Q: The target is Escherichia coli large ribosomal subunit protein uL18: MDKKSARIRRATRARRKLQELGATRLVVHRTPRHIYAQVIAPNGSEVLVAASTVEKAIAEQLKYTGNKDAAAAVGKAVAERALEKGIKDVSFDRSGFQYHGRVQALADAAREAGLQF

The starting antibody Fv, numbered sequentially along its heavy (H:) and light (L:) chains, is: VH: EVQLVQSGAEVKKPGESLKISCKGSGYTFIDYGIGWVRQMPGKGLEWMGDIVIDRDKAYYSEKFKVQVTISADKSISTAYLQWSSLKASDTAMYYCARLNTIDDLYIDYWGQGTLVTVSS VL: DIVMTQTPLSLSVTPGQPASISCRSSQSLYRKYAKDRLHWYLQKPGQSPQLLIYEVSNRFEGVPDRFSGSGSGTDFTLKISRVEAEDVGVYYCMQMHQEPYTFGQGTKVEIK

Predicted structure:
Amino acid sequence: MDKKSARIRRATRARRKLQELGATRLVVHRTPRHIYAQVIAPNGSEVLVAASTVEKAIAEQLKYTGNKDAAAAVGKAVAERALEKGIKDVSFDRSGFQYHGRVQALADAAREAGLQF
Amino acid sequence: EVQLVQSGAEVKKPGESLKISCKGSGYTFIDYGIGWVRQMPGKGLEWMGDIVIDRDKAYYSEKFKVQVTISADKSISTAYLQWSSLKASDTAMYYCARLNTIDDLYIDYWGQGTLVTVSS
Amino acid sequence: DIVMTQTPLSLSVTPGQPASISCRSSQSLYRKYAKDRLHWYLQKPGQSPQLLIYEVSNRFEGVPDRFSGSGSGTDFTLKISRVEAEDVGVYYCMQMHQEPYTFGQGTKVEIK
Repeated sequence: MDKKSARIRRATRARRKLQELGATRLVVHRTPRHIYAQVIAPNGSEVLVAASTVEKAIAEQLKYTGNKDAAAAVGKAVAERALEKGIKDVSFDRSGFQYHGRVQALADAAREAGLQF
Repeated sequence: EVQLVQSGAEVKKPGESLKISCKGSGYTFIDYGIGWVRQMPGKGLEWMGDIVIDRDKAYYSEKFKVQVTISADKSISTAYLQWSSLKASDTAMYYCARLNTIDDLYIDYWGQGTLVTVSS
Repeated sequence: DIVMTQTPLSLSVTPGQPASISCRSSQSLYRKYAKDRLHWYLQKPGQSPQLLIYEVSNRFEGVPDRFSGSGSGTDFTLKISRVEAEDVGVYYCMQMHQEPYTFGQGTKVEIK
């Protein structure tokens, strides 16, 4: 089983649990060159806010778009956008990625910007 | 296996142009950066600049900004360091270096070096 | 520019004994959301530099566990618990916190 397939299985199990709880979810995904974050509605797949390094406004302030600095920038941006819509409490869905490195940097920045999870 | 293979040693005269190469293999070239490091004879290491391959954008230390051009050709996984007019003071070993930008930011692999000798 | 200062500049060590190299930055390398971008490289005689330690304390693959790194902010240390003949060469610290990225002046380690 390759790493992508194992990650997908982990993400599926965690996502099912969060859906059962009816939580607004902060979902994170990363690739070698980019970091993505979405806030998704309870019990659904509706994206309420999103931020990523593919956005020009975020990318132009970064030299590299796939590192920990980029992850922190995305975390701050998604948190600010969520707060503007009155969303403060979320459950973190790391999409099966390990909680360290870029994923942790994103989460820490989102918390400092005011998102609760 | 990650490898950075540089072009061979060069002997040049002042005023001549030069373009040296660094070919990356064993990895997805556009996922990483390539930097250039100078080592003058008997001296330490100096960062010259780097290129963000995916975005084709070079960044330079101010000391080298006017003196060299950093570029890449994605189709053949090769980065370049280029002078339009060499000086005797450009005599040095030049290393290319892969920037790991996935974990965070550090040099993880180095080329074998290209010795450039500029003399009358 | 951030100046990286290494001490000592030269170190002569009896085989099997420990060695310690200090690296001090002229500005803090502190990062709020990640480990400091302070890295250690070894250039063996006649060879290209090779990565030993990245982000202060992480050993690169294949690096023996006798190498360890520590520190934060402005003060960093590389330790070799038992120096071996293959460890001879010049050790460099490097910051990638702020452009231009800079190396320390190097510490030459020799076996006596």

A: All structures and substitution effects here are inferred from computation, not measured.

Q: Is H:Ile30Thr favourable or unfavourable for binding?

A: Neither; it is predicted to be neutral, so the incumbent stays. Isoleucine in CDR-H1 rests against target Arg33, which threonine hardly reaches, and H:Asp54 loses its salt bridge to that arginine. These contacts appear dispensable.

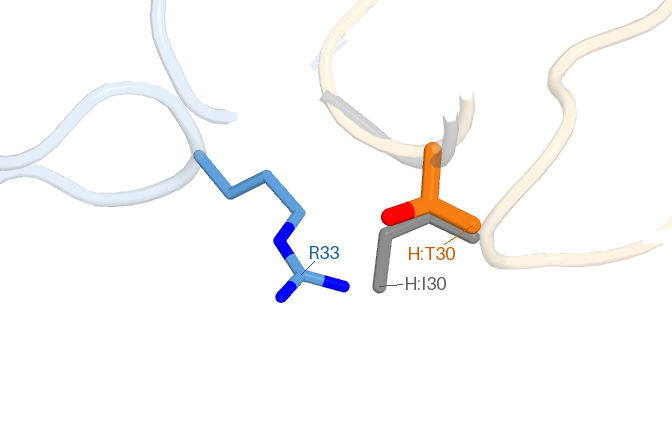
H:Ile30Thr beside target Arg33, with the old side chain gray, the new one orange and the target blue. Each close-up shows one of several predicted models, with close polar atoms joined by dashes; the description keeps to bonds found in a majority of the models.

Q: Is H:Ile51Tyr worth making?

A: Probably; a slight gain is predicted, and this mutant becomes the incumbent. Either residue at this CDR-H2 position only grazes target Tyr64, so the contacts leave the gain unexplained.

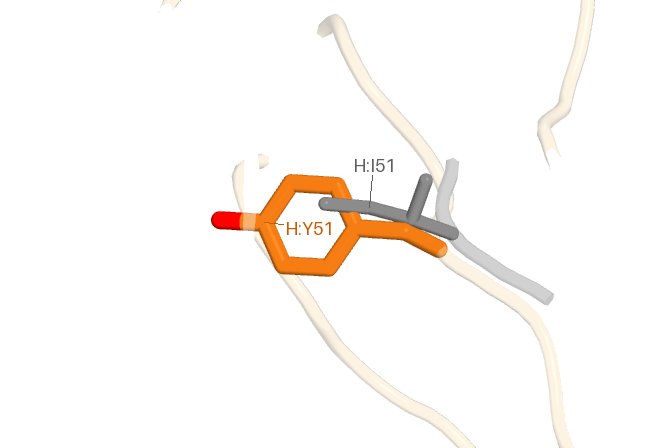
H:Ile51Tyr, with no target residue close enough to draw.

Q: How does H:Tyr51Ile/L:Lys35Glu affect affinity?

A: No discernible effect is predicted, and the incumbent stays. In CDR-L1, glutamate forms a salt bridge with target Lys68, where lysine had no steady contact. Reverting H:Tyr51, or losing contacts elsewhere, may offset that.

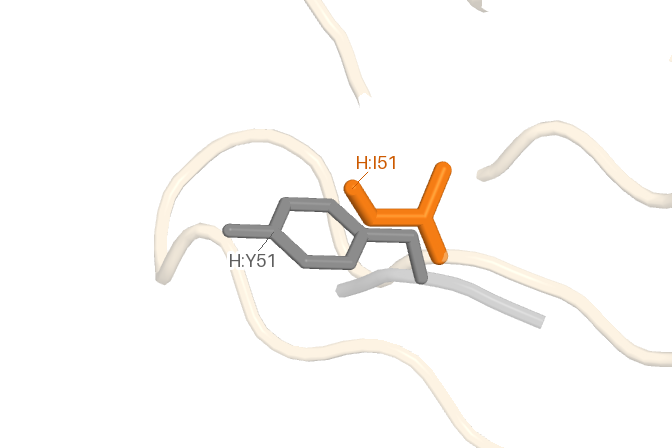
H:Tyr51Ile, with no target residue near enough to show.

Q: Is L:Tyr30Glu/L:Glu99Asp a gain or a loss?

A: A predicted gain, and both are kept. In CDR-L3, the shorter aspartate retains the salt bridge to target Lys63 without glutamate's packing. Position L:30 makes no steady contact either way. Added negative charge may suit this basic target, but neither substitution can be credited alone.

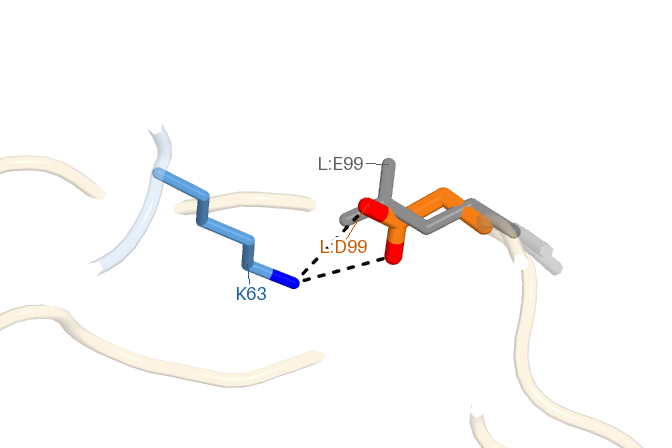
L:Glu99Asp beside target Lys63.

Q: Is L:Ala34Gly/L:Lys35Glu favourable or unfavourable?

A: Slightly favourable in the prediction, making it the incumbent. Glycine gives up most of alanine's contact with target Lys68, L:Glu55 loses its salt bridge there, and L:Glu35 finds no steady partner. Loop flexibility or overall charge might explain what the contacts do not.

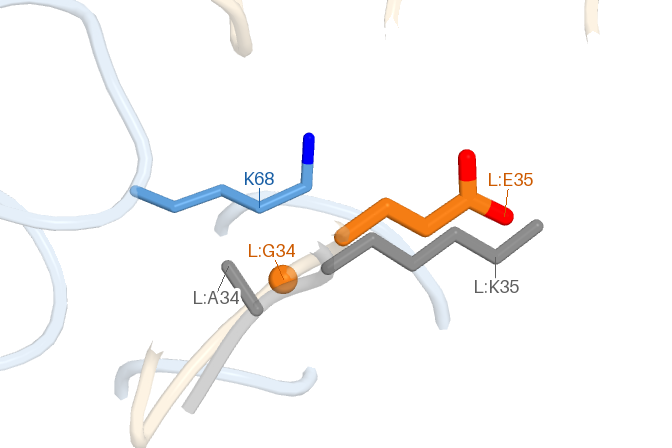
L:Ala34Gly/L:Lys35Glu near target Lys68.

Q: Would H:Arg55Ile/H:Asp103Gln be worth it?

A: Probably not; binding is predicted to fall sharply. In CDR-H2, arginine hydrogen-bonds to the backbone of target Ala59, Leu62 and Lys63, which isoleucine's side chain cannot do. In CDR-H3, glutamine loses aspartate's salt bridge to target Arg102 and backbone bond to target Gly66. Either substitution could be responsible.

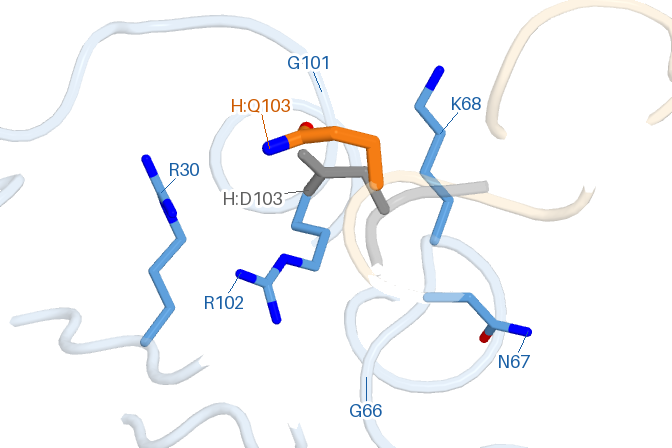
H:Asp103Gln among target Gly66, Lys68 and Arg102.

Q: Evaluate the effect of H:Tyr59Glu/H:Ile102Arg on affinity.

A: Predicted affinity drops greatly. Glutamate still lies against target Lys63, and the new CDR-H3 arginine against target Pro32, but H:Asp54 shifts from target Arg33 to target Tyr64 and Thr65. Losing the aromatic ring may hurt, as may placing positive charge near target Arg102.

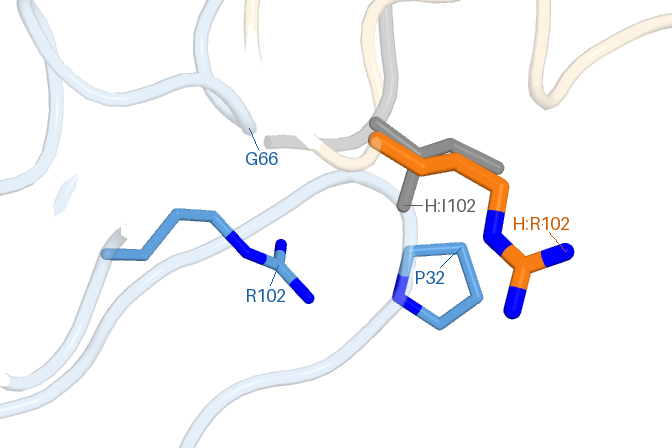
H:Ile102Arg with target Pro32, Gly66 and Arg102.

Q: Would you call H:Ile30Asp a gain or a loss?

A: A wash, by prediction, so the incumbent stands. Despite its charge, aspartate forms no salt bridge with target Arg33 and loses isoleucine's packing there. As with threonine, this seems to cost little.

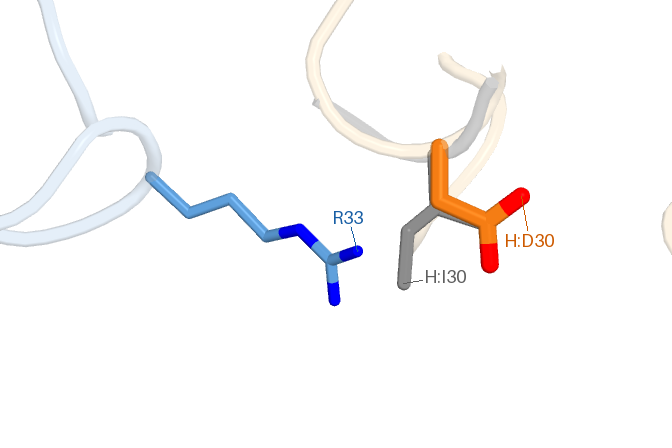
H:Ile30Asp beside target Arg33.

Q: State whether H:Asp50Trp/L:Gly34Leu is favourable or unfavourable.

A: Strongly unfavourable, as modelled. H:Asp50 in CDR-H2 forms a salt bridge with target Lys63 and a hydrogen bond with target Tyr64. The mutant cannot be placed reliably on the target, so its contacts are unknown. Tryptophan plausibly disrupts that polar site, though leucine may contribute.

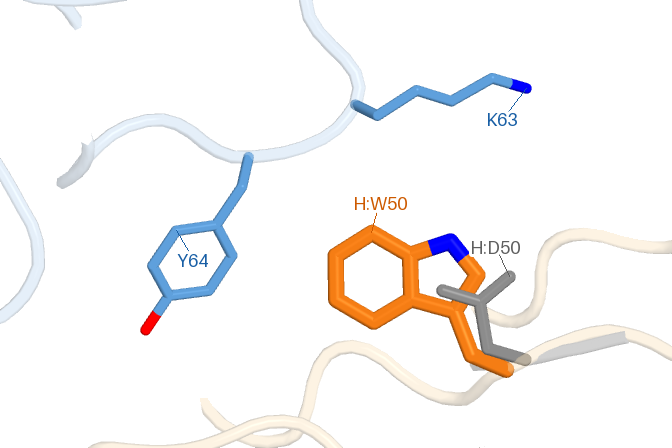
H:Asp50Trp with target Lys63 and Tyr64.

Q: Is H:Val52Trp/H:Asp104Glu worthwhile?

A: Probably not; a large fall in binding is expected. Tryptophan extends valine's contact with target Lys63 and Tyr64 to Thr65, and glutamate preserves the salt bridge to target Lys68. However, H:Arg55 and H:Leu99 lose packing, suggesting that added bulk displaces neighbours.

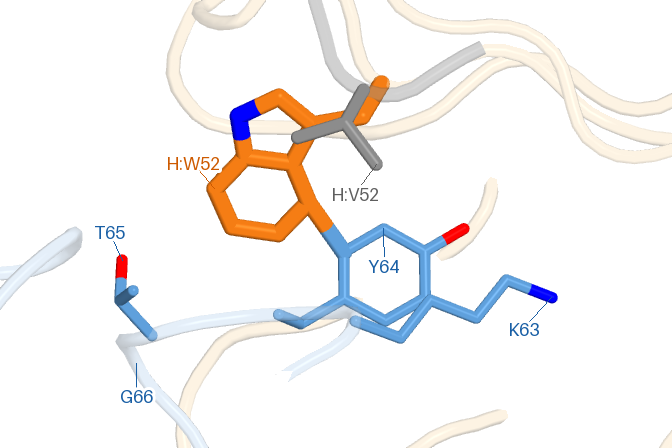
H:Val52Trp against target Lys63, Tyr64 and Thr65.

Q: What does H:Tyr51Ile/L:Gly34Ala do to affinity?

A: Computed affinity decreases, so both reversions are dropped. Position H:51 still only brushes target Tyr64. Alanine regains contact with target Lys68, but H:Asp103 loses its backbone-to-backbone bonds with target Gly66 and Lys68, which may matter more.

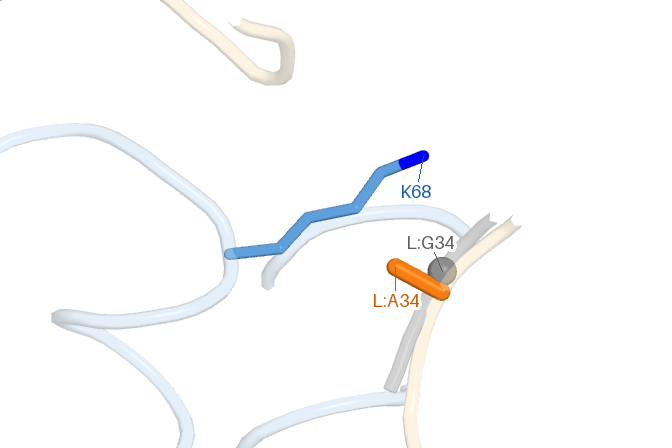
L:Gly34Ala beside target Lys68.

Q: Is H:Ile30Glu/H:Ile102Trp a gain or a loss, in your view?

A: Seemingly neither; predicted binding is similar, and the incumbent remains. Glutamate scarcely meets target Arg33. Tryptophan keeps isoleucine's contact with target Pro32 and also reaches target Gly66 and Arg102, while H:Val52 and H:Asp54 lose contacts. There seems to be room for bulk here, without evident reward.

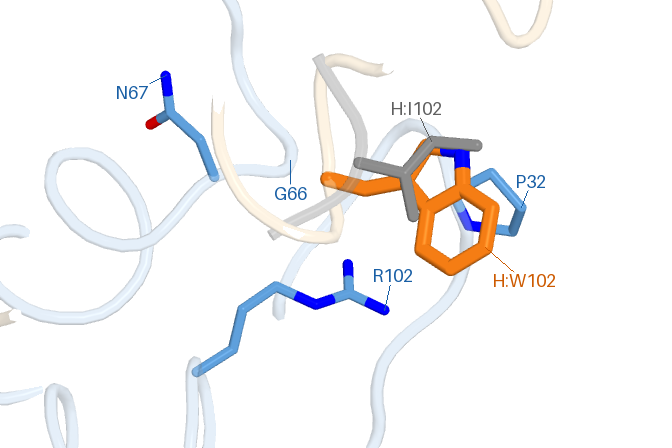
H:Ile102Trp with target Pro32, Gly66 and Arg102.

Q: Is H:Tyr59Asp/H:Thr101Asn favourable or unfavourable?

A: It is predicted to be very unfavourable. Aspartate adds a salt bridge to target Lys63, and asparagine stays against target Tyr64 while adding a backbone bond to target Asn67. Yet H:Asp54 loses its bridge to target Arg33, and H:Asp103 its bond to target Gly66. These exchanges do not clearly explain so large a fall.

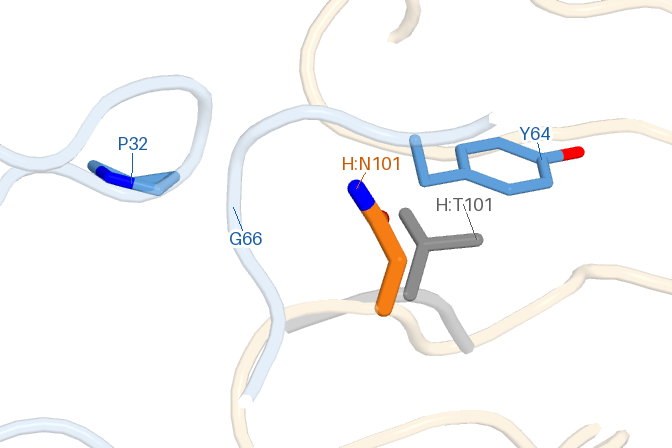
H:Thr101Asn with target Pro32, Tyr64 and Gly66.

Q: What about H:Arg55Tyr/H:Asp103Gln? Worth it?

A: Probably not; much weaker binding is predicted. Tyrosine keeps hydrogen bonds to the backbone of target Leu62 and Lys63, but not Ala59. Glutamine retains the backbone pairing but lacks the salt bridge to target Arg102. One or both original charges seem important.

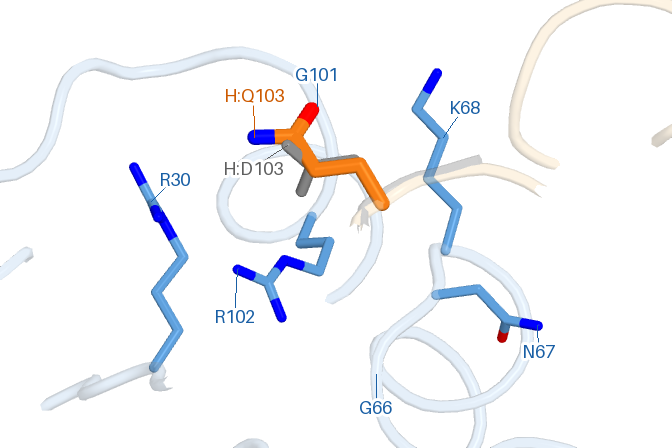
H:Asp103Gln near target Gly66, Lys68 and Arg102.

Q: Evaluate H:Ile30Thr/H:Arg55Lys for affinity.

A: Modelled affinity decreases. Threonine again hardly reaches target Arg33, while lysine bonds to the backbone of target Ala59 and Leu62 but misses Lys63. Since H:Ile30Thr alone looks neutral in the starting design, lysine is the likelier cause: arginine's broad hydrogen-bonding group seems to offer more than charge.

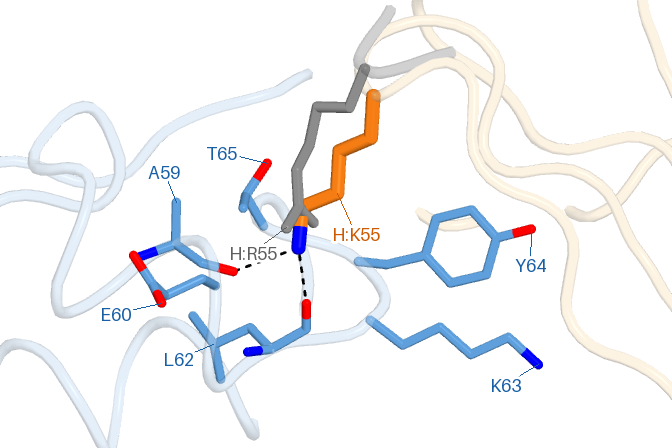
H:Arg55Lys beside target Ala59, Leu62 and Lys63.

Q: Does H:Ile34Arg/H:Tyr59Gln bring a gain or a loss?

A: A predicted loss. In CDR-H1, isoleucine has no steady target contact and arginine merely skims target Tyr64. Glutamine, like tyrosine, lies against target Lys63. H:Val52, H:Arg55 and H:Asp103 lose contacts, so the pair may unsettle the loops.

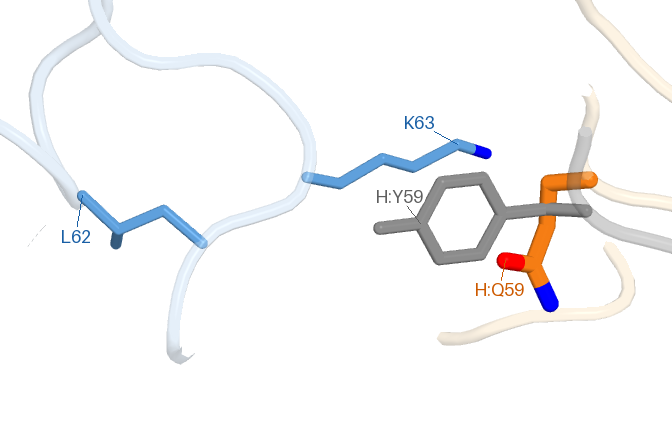
H:Tyr59Gln with target Leu62 and Lys63.

Q: State whether H:Asp54Glu is favourable or unfavourable.

A: Neither; it looks neutral in the prediction and is not kept. The longer CDR-H2 acid retains the salt bridge to target Arg33 and adds a hydrogen bond to target His34, without apparent benefit.

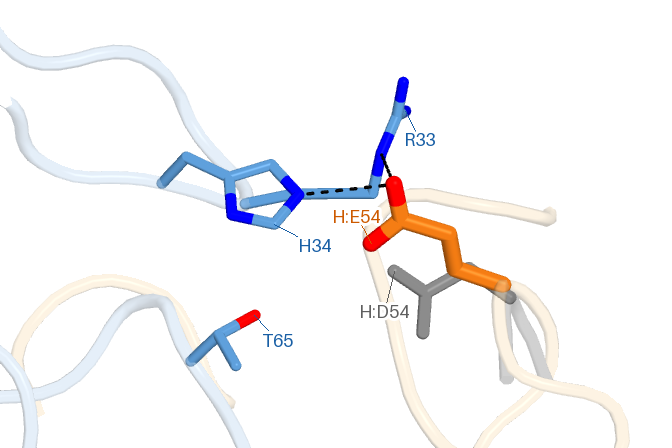
H:Asp54Glu with target Arg33 and His34.

Q: Is H:Gly33Ala/H:Leu99Val worth making?

A: Probably, yes; a gain is predicted, and this becomes the incumbent. Alanine in CDR-H1, like glycine, only grazes target Tyr64, while valine in CDR-H3 gives up most of leucine's contact with it. L:Tyr101 gains a hydrogen bond to that tyrosine, and H:Thr101 and H:Asp103 gain bonds to the backbone of target Asn67 and Arg102. Together, the substitutions may let the loops seat better.

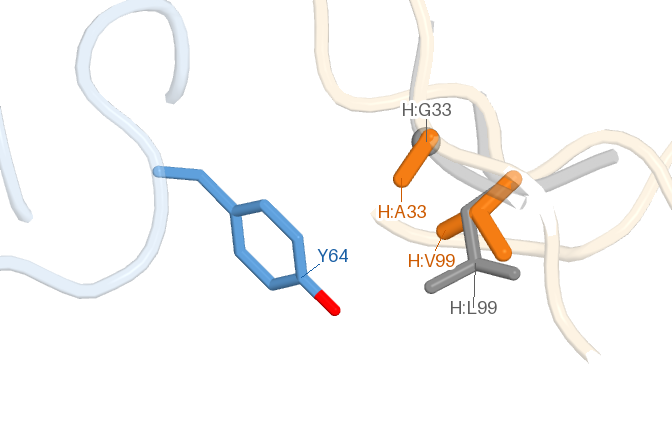
H:Gly33Ala/H:Leu99Val around target Tyr64.

Q: Which design is best overall?

A: The one carrying H:Gly33Ala/H:Ile51Tyr/H:Leu99Val and L:Tyr30Glu/L:Ala34Gly/L:Lys35Glu/L:Glu99Asp. It is predicted to bind far better than the start, with a confidently modelled interface: VH: EVQLVQSGAEVKKPGESLKISCKGSGYTFIDYAIGWVRQMPGKGLEWMGDYVIDRDKAYYSEKFKVQVTISADKSISTAYLQWSSLKASDTAMYYCARVNTIDDLYIDYWGQGTLVTVSS VL: DIVMTQTPLSLSVTPGQPASISCRSSQSLERKYGEDRLHWYLQKPGQSPQLLIYEVSNRFEGVPDRFSGSGSGTDFTLKISRVEAEDVGVYYCMQMHQDPYTFGQGTKVEIK

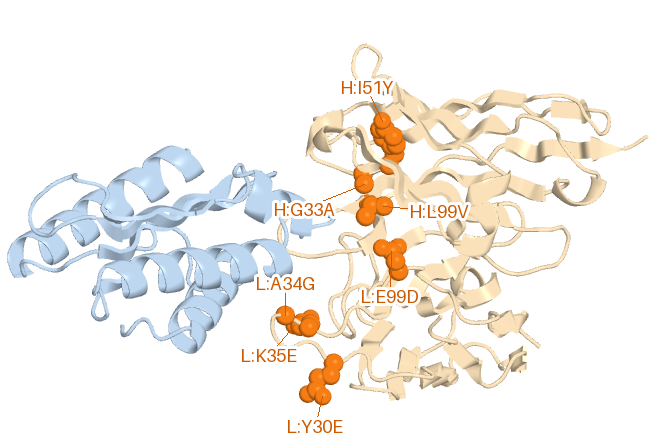
The final complex, target pale blue and binder pale orange, with side chains that differ from the start as orange spheres.

Q: What does this target want from a binder?

A: The predictions favour acids facing its basic residues: H:Asp31 at target Arg33, H:Asp50 and L:Asp99 at target Lys63, H:Asp104 at target Lys68, and H:Asp103 at target Arg102. Conversely, L:Arg31 and L:Arg37 meet target Asp69, and L:Lys32 meets target Glu112, beside L:Tyr33 lying along a helix. Several of these pairings are never varied, so their weight is uncertain.

Around the target loop bearing Lys63 and Tyr64, the predictions favour arginine at H:55 for backbone hydrogen bonds, tyrosine at H:59, and compact residues at H:52, H:99 and H:101. Position H:30 is tolerant, and H:54 accepts either acid. They argue against bulk at H:50 or H:52, positive charge at H:102 and neutralising H:Asp103, although each warning rests on paired substitutions. Extra contacts alone do not reliably improve predicted binding.